The target is 2-iminobutanoate/2-iminopropanoate deaminase from Alphaproteobacteria.

Target sequence: MFGVRSLEEGQPMKIVKSPAVNVPISAAIETGDLVFLSGQIAFREGKIAGETVAEQTEVVIDALEGVLAELGLTLDNVVKTSVWLTDASLFGEFNGVYAERFKAPCPARSTVISGLALPGALVEIDAIASRTSQRG

Starting nanobody, numbered sequentially along the chain: EVQLVESGGGLVQAGGSLRLSCVASGIIIEERLMAWYRQPPGNERDWVATIVKEYTFYADSVKGRFTVSRDNAKNTLYLQMNSLEPEDTATYYCWDRKSKIWGQGTLVTVSS

Every structure and binding outcome here is a computed prediction, and nothing has been measured.

## Variant 1: Two arginines and a tyrosine

Leu33Arg/Lys53Arg/Phe57Tyr scores far below the starting nanobody, our first reference. In that reference, Leu33 in CDR1 rests on the target's Gly96, Val97 and Glu100. In CDR2, Lys53 hydrogen-bonds to the backbone of target Glu100, and Phe57 covers Gly92, Asn95, Gly96 and Ala99 on the same helix. The variant has no reliable pose, so its contacts cannot show which edit hurts.

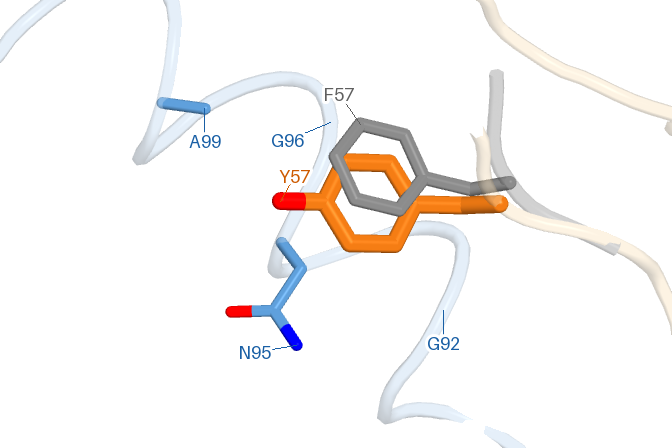
Phe57Tyr beside target Gly92, Asn95, Gly96 and Ala99, with the old side chain gray, the new one orange and the target's residues blue. Throughout, dashed lines are the polar contacts of just the one model drawn; only those that persist from model to model count as bonds in the text.

## Variant 2: An acid at position 33

On its own, Leu33Glu has a strongly negative predicted effect. The nanobody can no longer be placed with confidence. Glutamate would bring a negative charge to where leucine meets the target's hydrophobic Val97 and acidic Glu100, so lost packing and charge repulsion are both plausible causes.

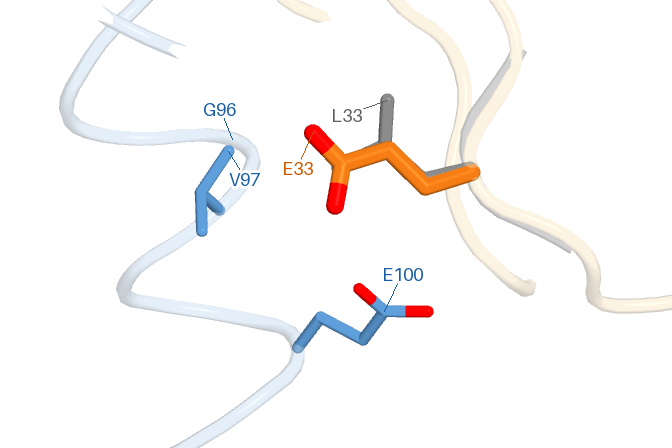
Leu33Glu laid onto the reference pose, near target Gly96, Val97 and Glu100.

## Variant 3: Two rings and a serine

Leu33Phe/Lys53Ser/Phe57Tyr comes out far behind in the prediction. No convincing complex emerges. Serine may be too short to reach the backbone of target Glu100 as lysine does, while the other edits add bulk against the helix around Gly96. Their separate costs are unknown.

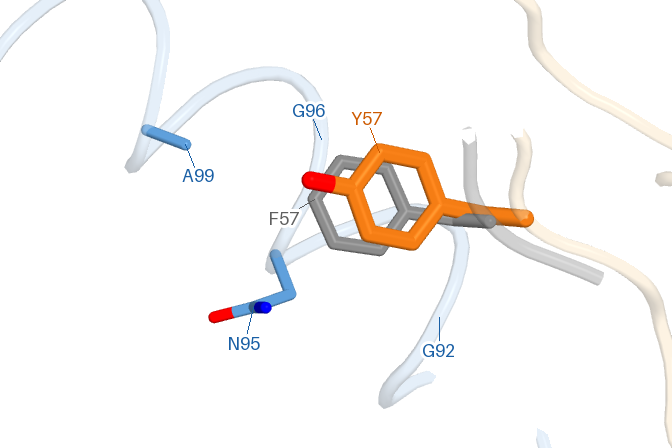
Phe57Tyr with target Gly92, Asn95, Gly96 and Ala99.

## Variant 4: Two edits in CDR2

With Lys53Asn/Phe57Ile, the nanobody is expected to be a much weaker binder. Its placement becomes uncertain. The target's Gly92 and Gly96 have no side chains, leaving a flat stretch of helix that probably suits a phenyl ring better than branched isoleucine. Asparagine may also fall short of the backbone hydrogen bond that binder Lys53 makes.

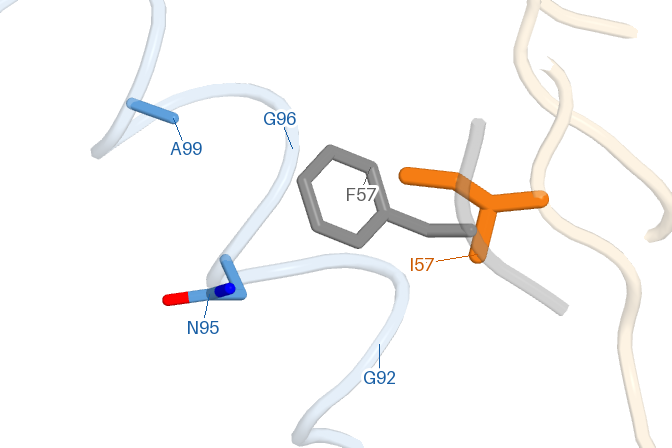
Phe57Ile next to target Gly92, Asn95, Gly96 and Ala99.

## Variant 5: Polar residues at 33 and 52

Leu33Asn/Val52Lys scores far below the reference. The original leucine and the CDR2 valine both touch target Gly96 and Glu100. Replacing them with an amide and a long, charged side chain may break up a shared hydrophobic patch, although there is no dependable pose to check this against.

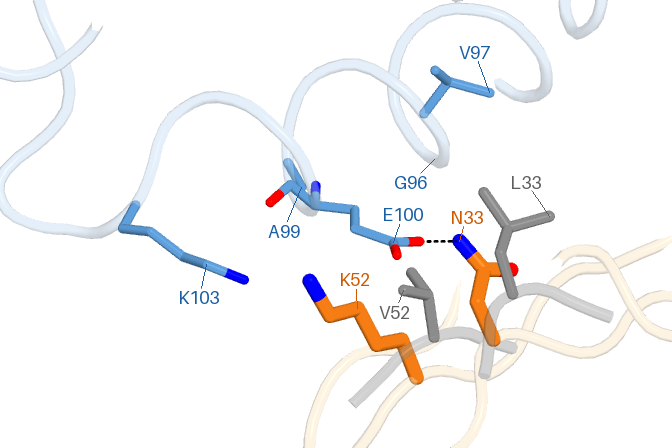
Leu33Asn/Val52Lys near target Gly96, Val97, Ala99, Glu100 and Lys103.

## Variant 6: Tyrosine at 33, lysine at 97

Leu33Tyr/Arg97Lys comes out far ahead in the prediction and becomes the reference. Binder Tyr33 keeps leucine's contacts with target Gly96 and Val97, gives up Glu100, reaches Ala54 and hydrogen-bonds to the backbone of Glu93. In CDR3, Lys97 retains arginine's salt bridges to target Glu58 and Glu100 and its contact with Val97, though it no longer packs against Glu58. The new hydrogen bond is a tempting explanation, but either edit could be responsible.

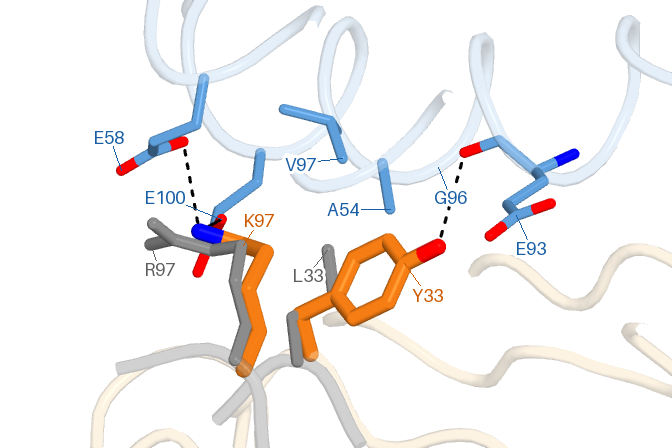
Leu33Tyr/Arg97Lys among target Ala54, Glu58, Glu93, Gly96, Val97 and Glu100.

## Variant 7: Edits across CDR2 and CDR3

The predicted effect of Phe57Asn/Trp95Tyr/Lys97Arg is strongly negative. In the reference, Trp95 in CDR3 lies against Ala54 and Glu55 on a second target helix. Shrinking that ring and removing the one at binder position 57 could loosen the packing on both helices. The returning arginine may matter too, and the pose is too uncertain to tell.

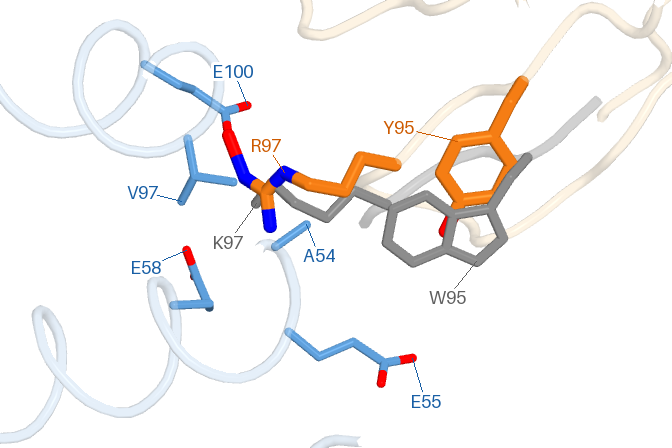
Lys97Arg and Trp95Tyr with target Ala54, Glu55, Glu58, Val97 and Glu100.

## Variant 8: Three aliphatic side chains

Tyr33Leu/Thr56Ile/Tyr58Leu scores above the reference and replaces it, carrying Lys97 along. The restored Leu33 touches target Val97 and Glu100, giving up tyrosine's contacts with Ala54 and Gly96 and its hydrogen bond to Glu93. That bond is evidently dispensable. Binder Lys97 gains packing against target Glu58. CDR2 positions 56 and 58 make no lasting target contact before or after, so any contribution from them is probably indirect.

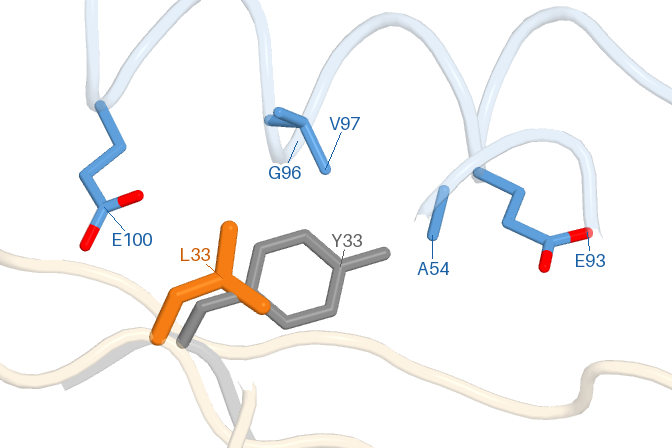
Tyr33Leu beside target Ala54, Glu93, Gly96, Val97 and Glu100.

## Variant 9: Three aromatic positions

Tyr55Phe/Phe57Asn/Trp95Lys is expected to be a far weaker binder than the new reference. It finds no trustworthy pose. Phenylalanine could plausibly keep the contact that CDR2's Tyr55 makes with target Ala99. The other edits look more disruptive because they remove broad rings from both target helices, but none is tested alone.

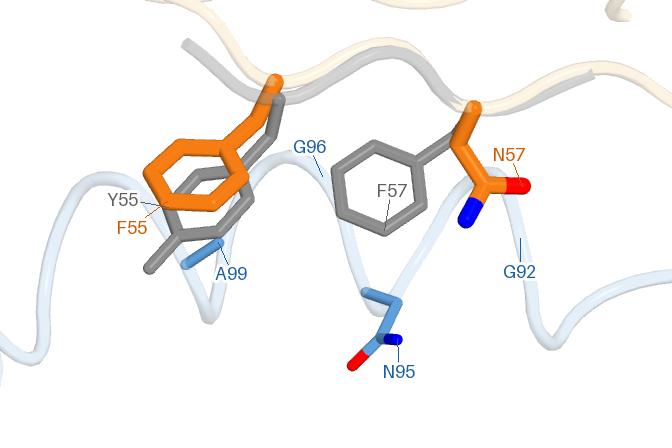
Phe57Asn and Tyr55Phe laid onto the reference pose, by target Gly92, Asn95, Gly96 and Ala99.

## Variant 10: Leucine at 57, asparagine at 97

The prediction puts Phe57Leu/Lys97Asn far behind. With no reliable complex to inspect, the old contacts are the only guide. Neutral asparagine cannot form lysine's salt bridges with target Glu58 and Glu100. Leucine remains hydrophobic, but lacks the flat face that phenylalanine presents to target Asn95, Gly96 and Ala99.

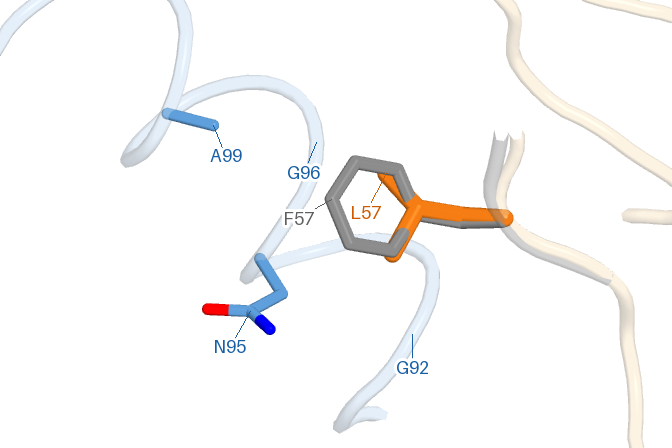
Phe57Leu overlaid on the reference pose, with target Gly92, Asn95, Gly96 and Ala99.

## Variant 11: An alanine and two amides

Leu33Ala/Tyr55Asn/Phe57Gln has a large negative predicted effect. Between them, the original side chains cover the target's Asn95, Gly96, Val97, Ala99 and Glu100. Their smaller or more polar replacements offer this helix much less hydrophobic surface, which may be why no clear binding arrangement appears.

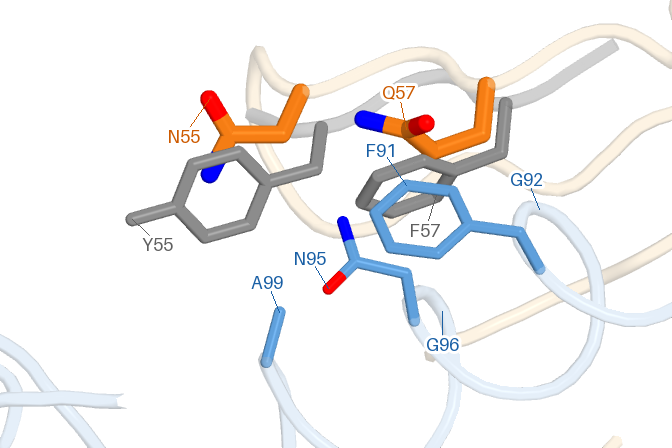
Phe57Gln and Tyr55Asn near target Phe91, Gly92, Asn95, Gly96 and Ala99.

## Variant 12: Proline and arginine

Leu33Pro/Trp95Arg scores far below the reference. Where it would sit is unclear. Proline could distort the binder's backbone as well as forfeit leucine's contacts with target Val97 and Glu100. Arginine might seem a natural partner for target Glu55, but it may be a poor substitute for tryptophan's packing there and at Ala54.

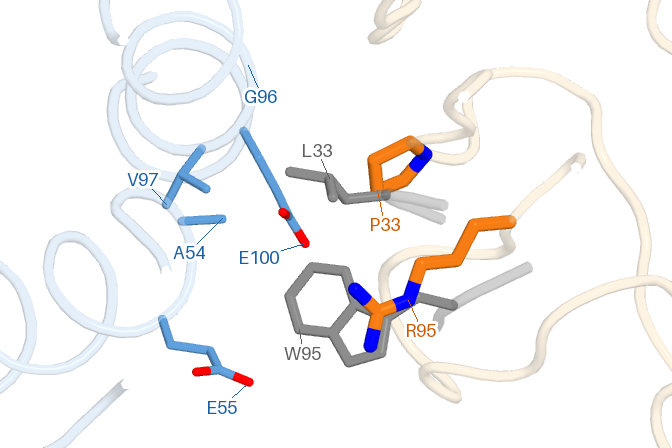
Leu33Pro/Trp95Arg with target Ala54, Glu55, Gly96, Val97 and Glu100.

## Variant 13: One basic residue for another

Lys97Arg alone comes out far behind in the prediction. Like lysine, arginine forms salt bridges with target Glu58 and Glu100 and lies against Glu58 and Val97. It also sits close to the target's positively charged Arg101, so repulsion is possible, though the contacts otherwise do little to explain so large a drop. This isolated reversal suggests that lysine contributes to the gain in variant 6.

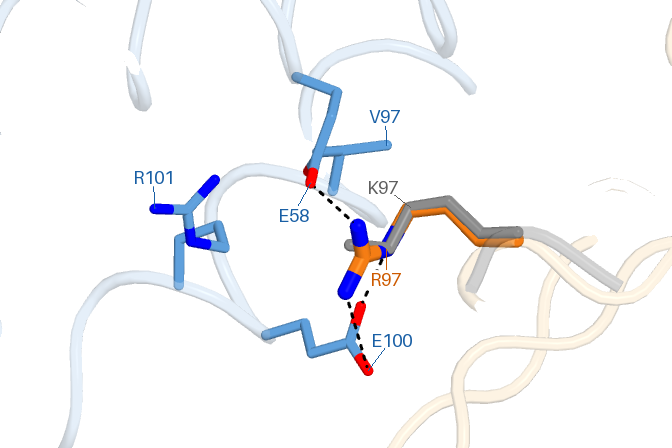
Lys97Arg among target Glu58, Val97, Glu100 and Arg101.

## Variant 14: Leucine at 34

Met34Leu is expected to be a stronger binder and becomes the reference. Neither side chain at this CDR1 position is in steady contact with the target, but binder Lys53 gains packing against target Glu100. Leucine may subtly reposition the binding loops from within the nanobody, an inference the contacts cannot confirm.

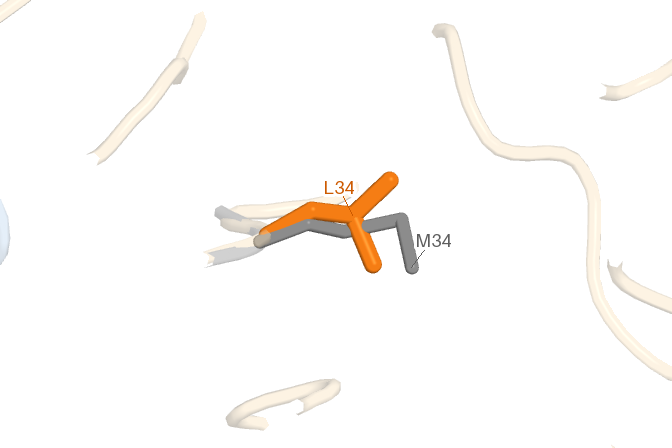
Met34Leu, with no target residue near enough to be drawn.

## Variant 15: Positions 54, 58 and 97

For Glu54Asp/Leu58Tyr/Lys97Arg, the predicted effect is strongly negative. Binder positions 54 and 58 have no consistent target contact in either design. Arg97 keeps the salt bridges to target Glu58 and Glu100 and even adds packing against Glu100. This time it is the reference's lysine that lies near target Arg101, and the arginine does not. Repulsion is therefore a poor general explanation for the preference for lysine, and the contacts leave this loss unexplained.

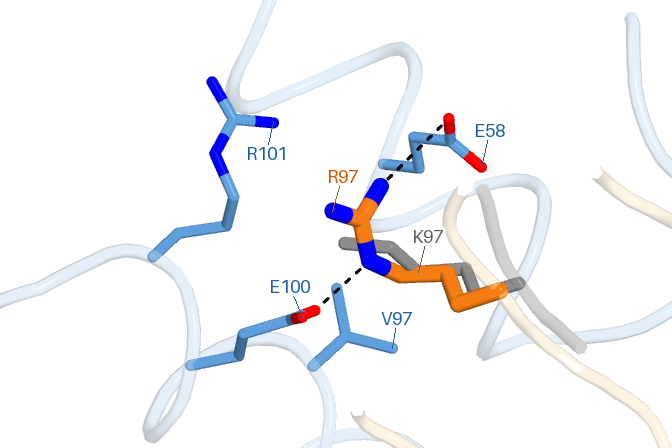
Lys97Arg beside target Glu58, Val97, Glu100 and Arg101.

## Variant 16: Three edits in CDR2

Lys53Phe/Tyr55Asn/Phe57Tyr scores below the reference. Binder Phe53 loses lysine's hydrogen bonds to the backbone of target Ala99 and Glu100, and Asn55 loses tyrosine's contact with Ala99. Of the target patch that phenylalanine covers, binder Tyr57 keeps only Gly96, which the unedited Val52 no longer touches. Much of CDR2's hold on the helix seems to loosen at once.

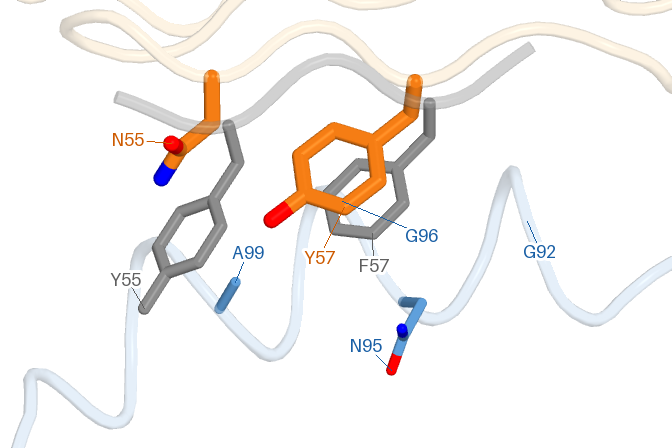
Phe57Tyr and Tyr55Asn near target Gly92, Asn95, Gly96 and Ala99.

## What the predictions favor

The best design is variant 14, which carries Met34Leu/Thr56Ile/Tyr58Leu/Arg97Lys and comes out far ahead of the starting nanobody in the prediction.

Final sequence: EVQLVESGGGLVQAGGSLRLSCVASGIIIEERLLAWYRQPPGNERDWVATIVKEYIFLADSVKGRFTVSRDNAKNTLYLQMNSLEPEDTATYYCWDKKSKIWGQGTLVTVSS

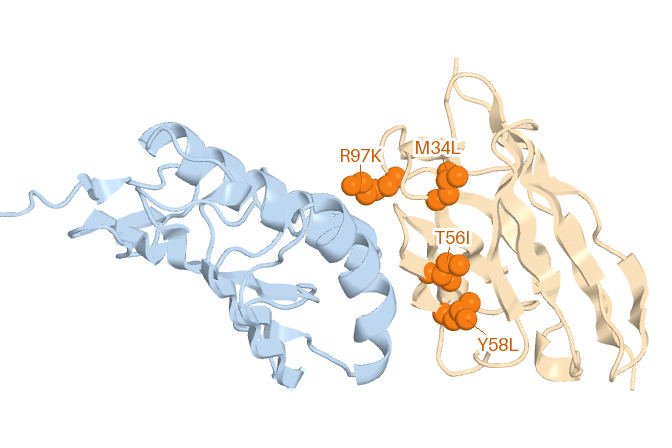
The final complex, with the target pale blue, the binder pale orange and the side chains that differ from the start as orange spheres.

The confidently modelled interface spans two target helices, and the predictions favor covering them with aromatic and hydrophobic side chains. Binder Phe57 lies over target Gly92, Asn95, Gly96 and Ala99, with Tyr55 on Ala99 and Trp95 on Ala54 and Glu55. Binder Leu33 and Val52 flank target Glu100, and tyrosine also appears workable at 33. From the framework, Trp47 meets target Gly92 and Glu93, and Tyr37 hydrogen-bonds to Glu93, though neither framework position is varied.

The predictions also favor two binder lysines: Lys53 to reach the backbone of target Ala99 and Glu100, and Lys97 to bridge target Glu58 and Glu100. Away from the contacts, they favor Leu34 and accommodate Ile56 and Leu58, whose individual effects are unknown.

The clearest things to avoid are glutamate at binder position 33 and arginine at 97, even though the latter keeps the charge. Every variant that replaces Val52, Lys53, Tyr55, Phe57 or Trp95 also falls behind. Those edits always come in combination, so keeping these residues is prudent, although none is shown to be essential on its own.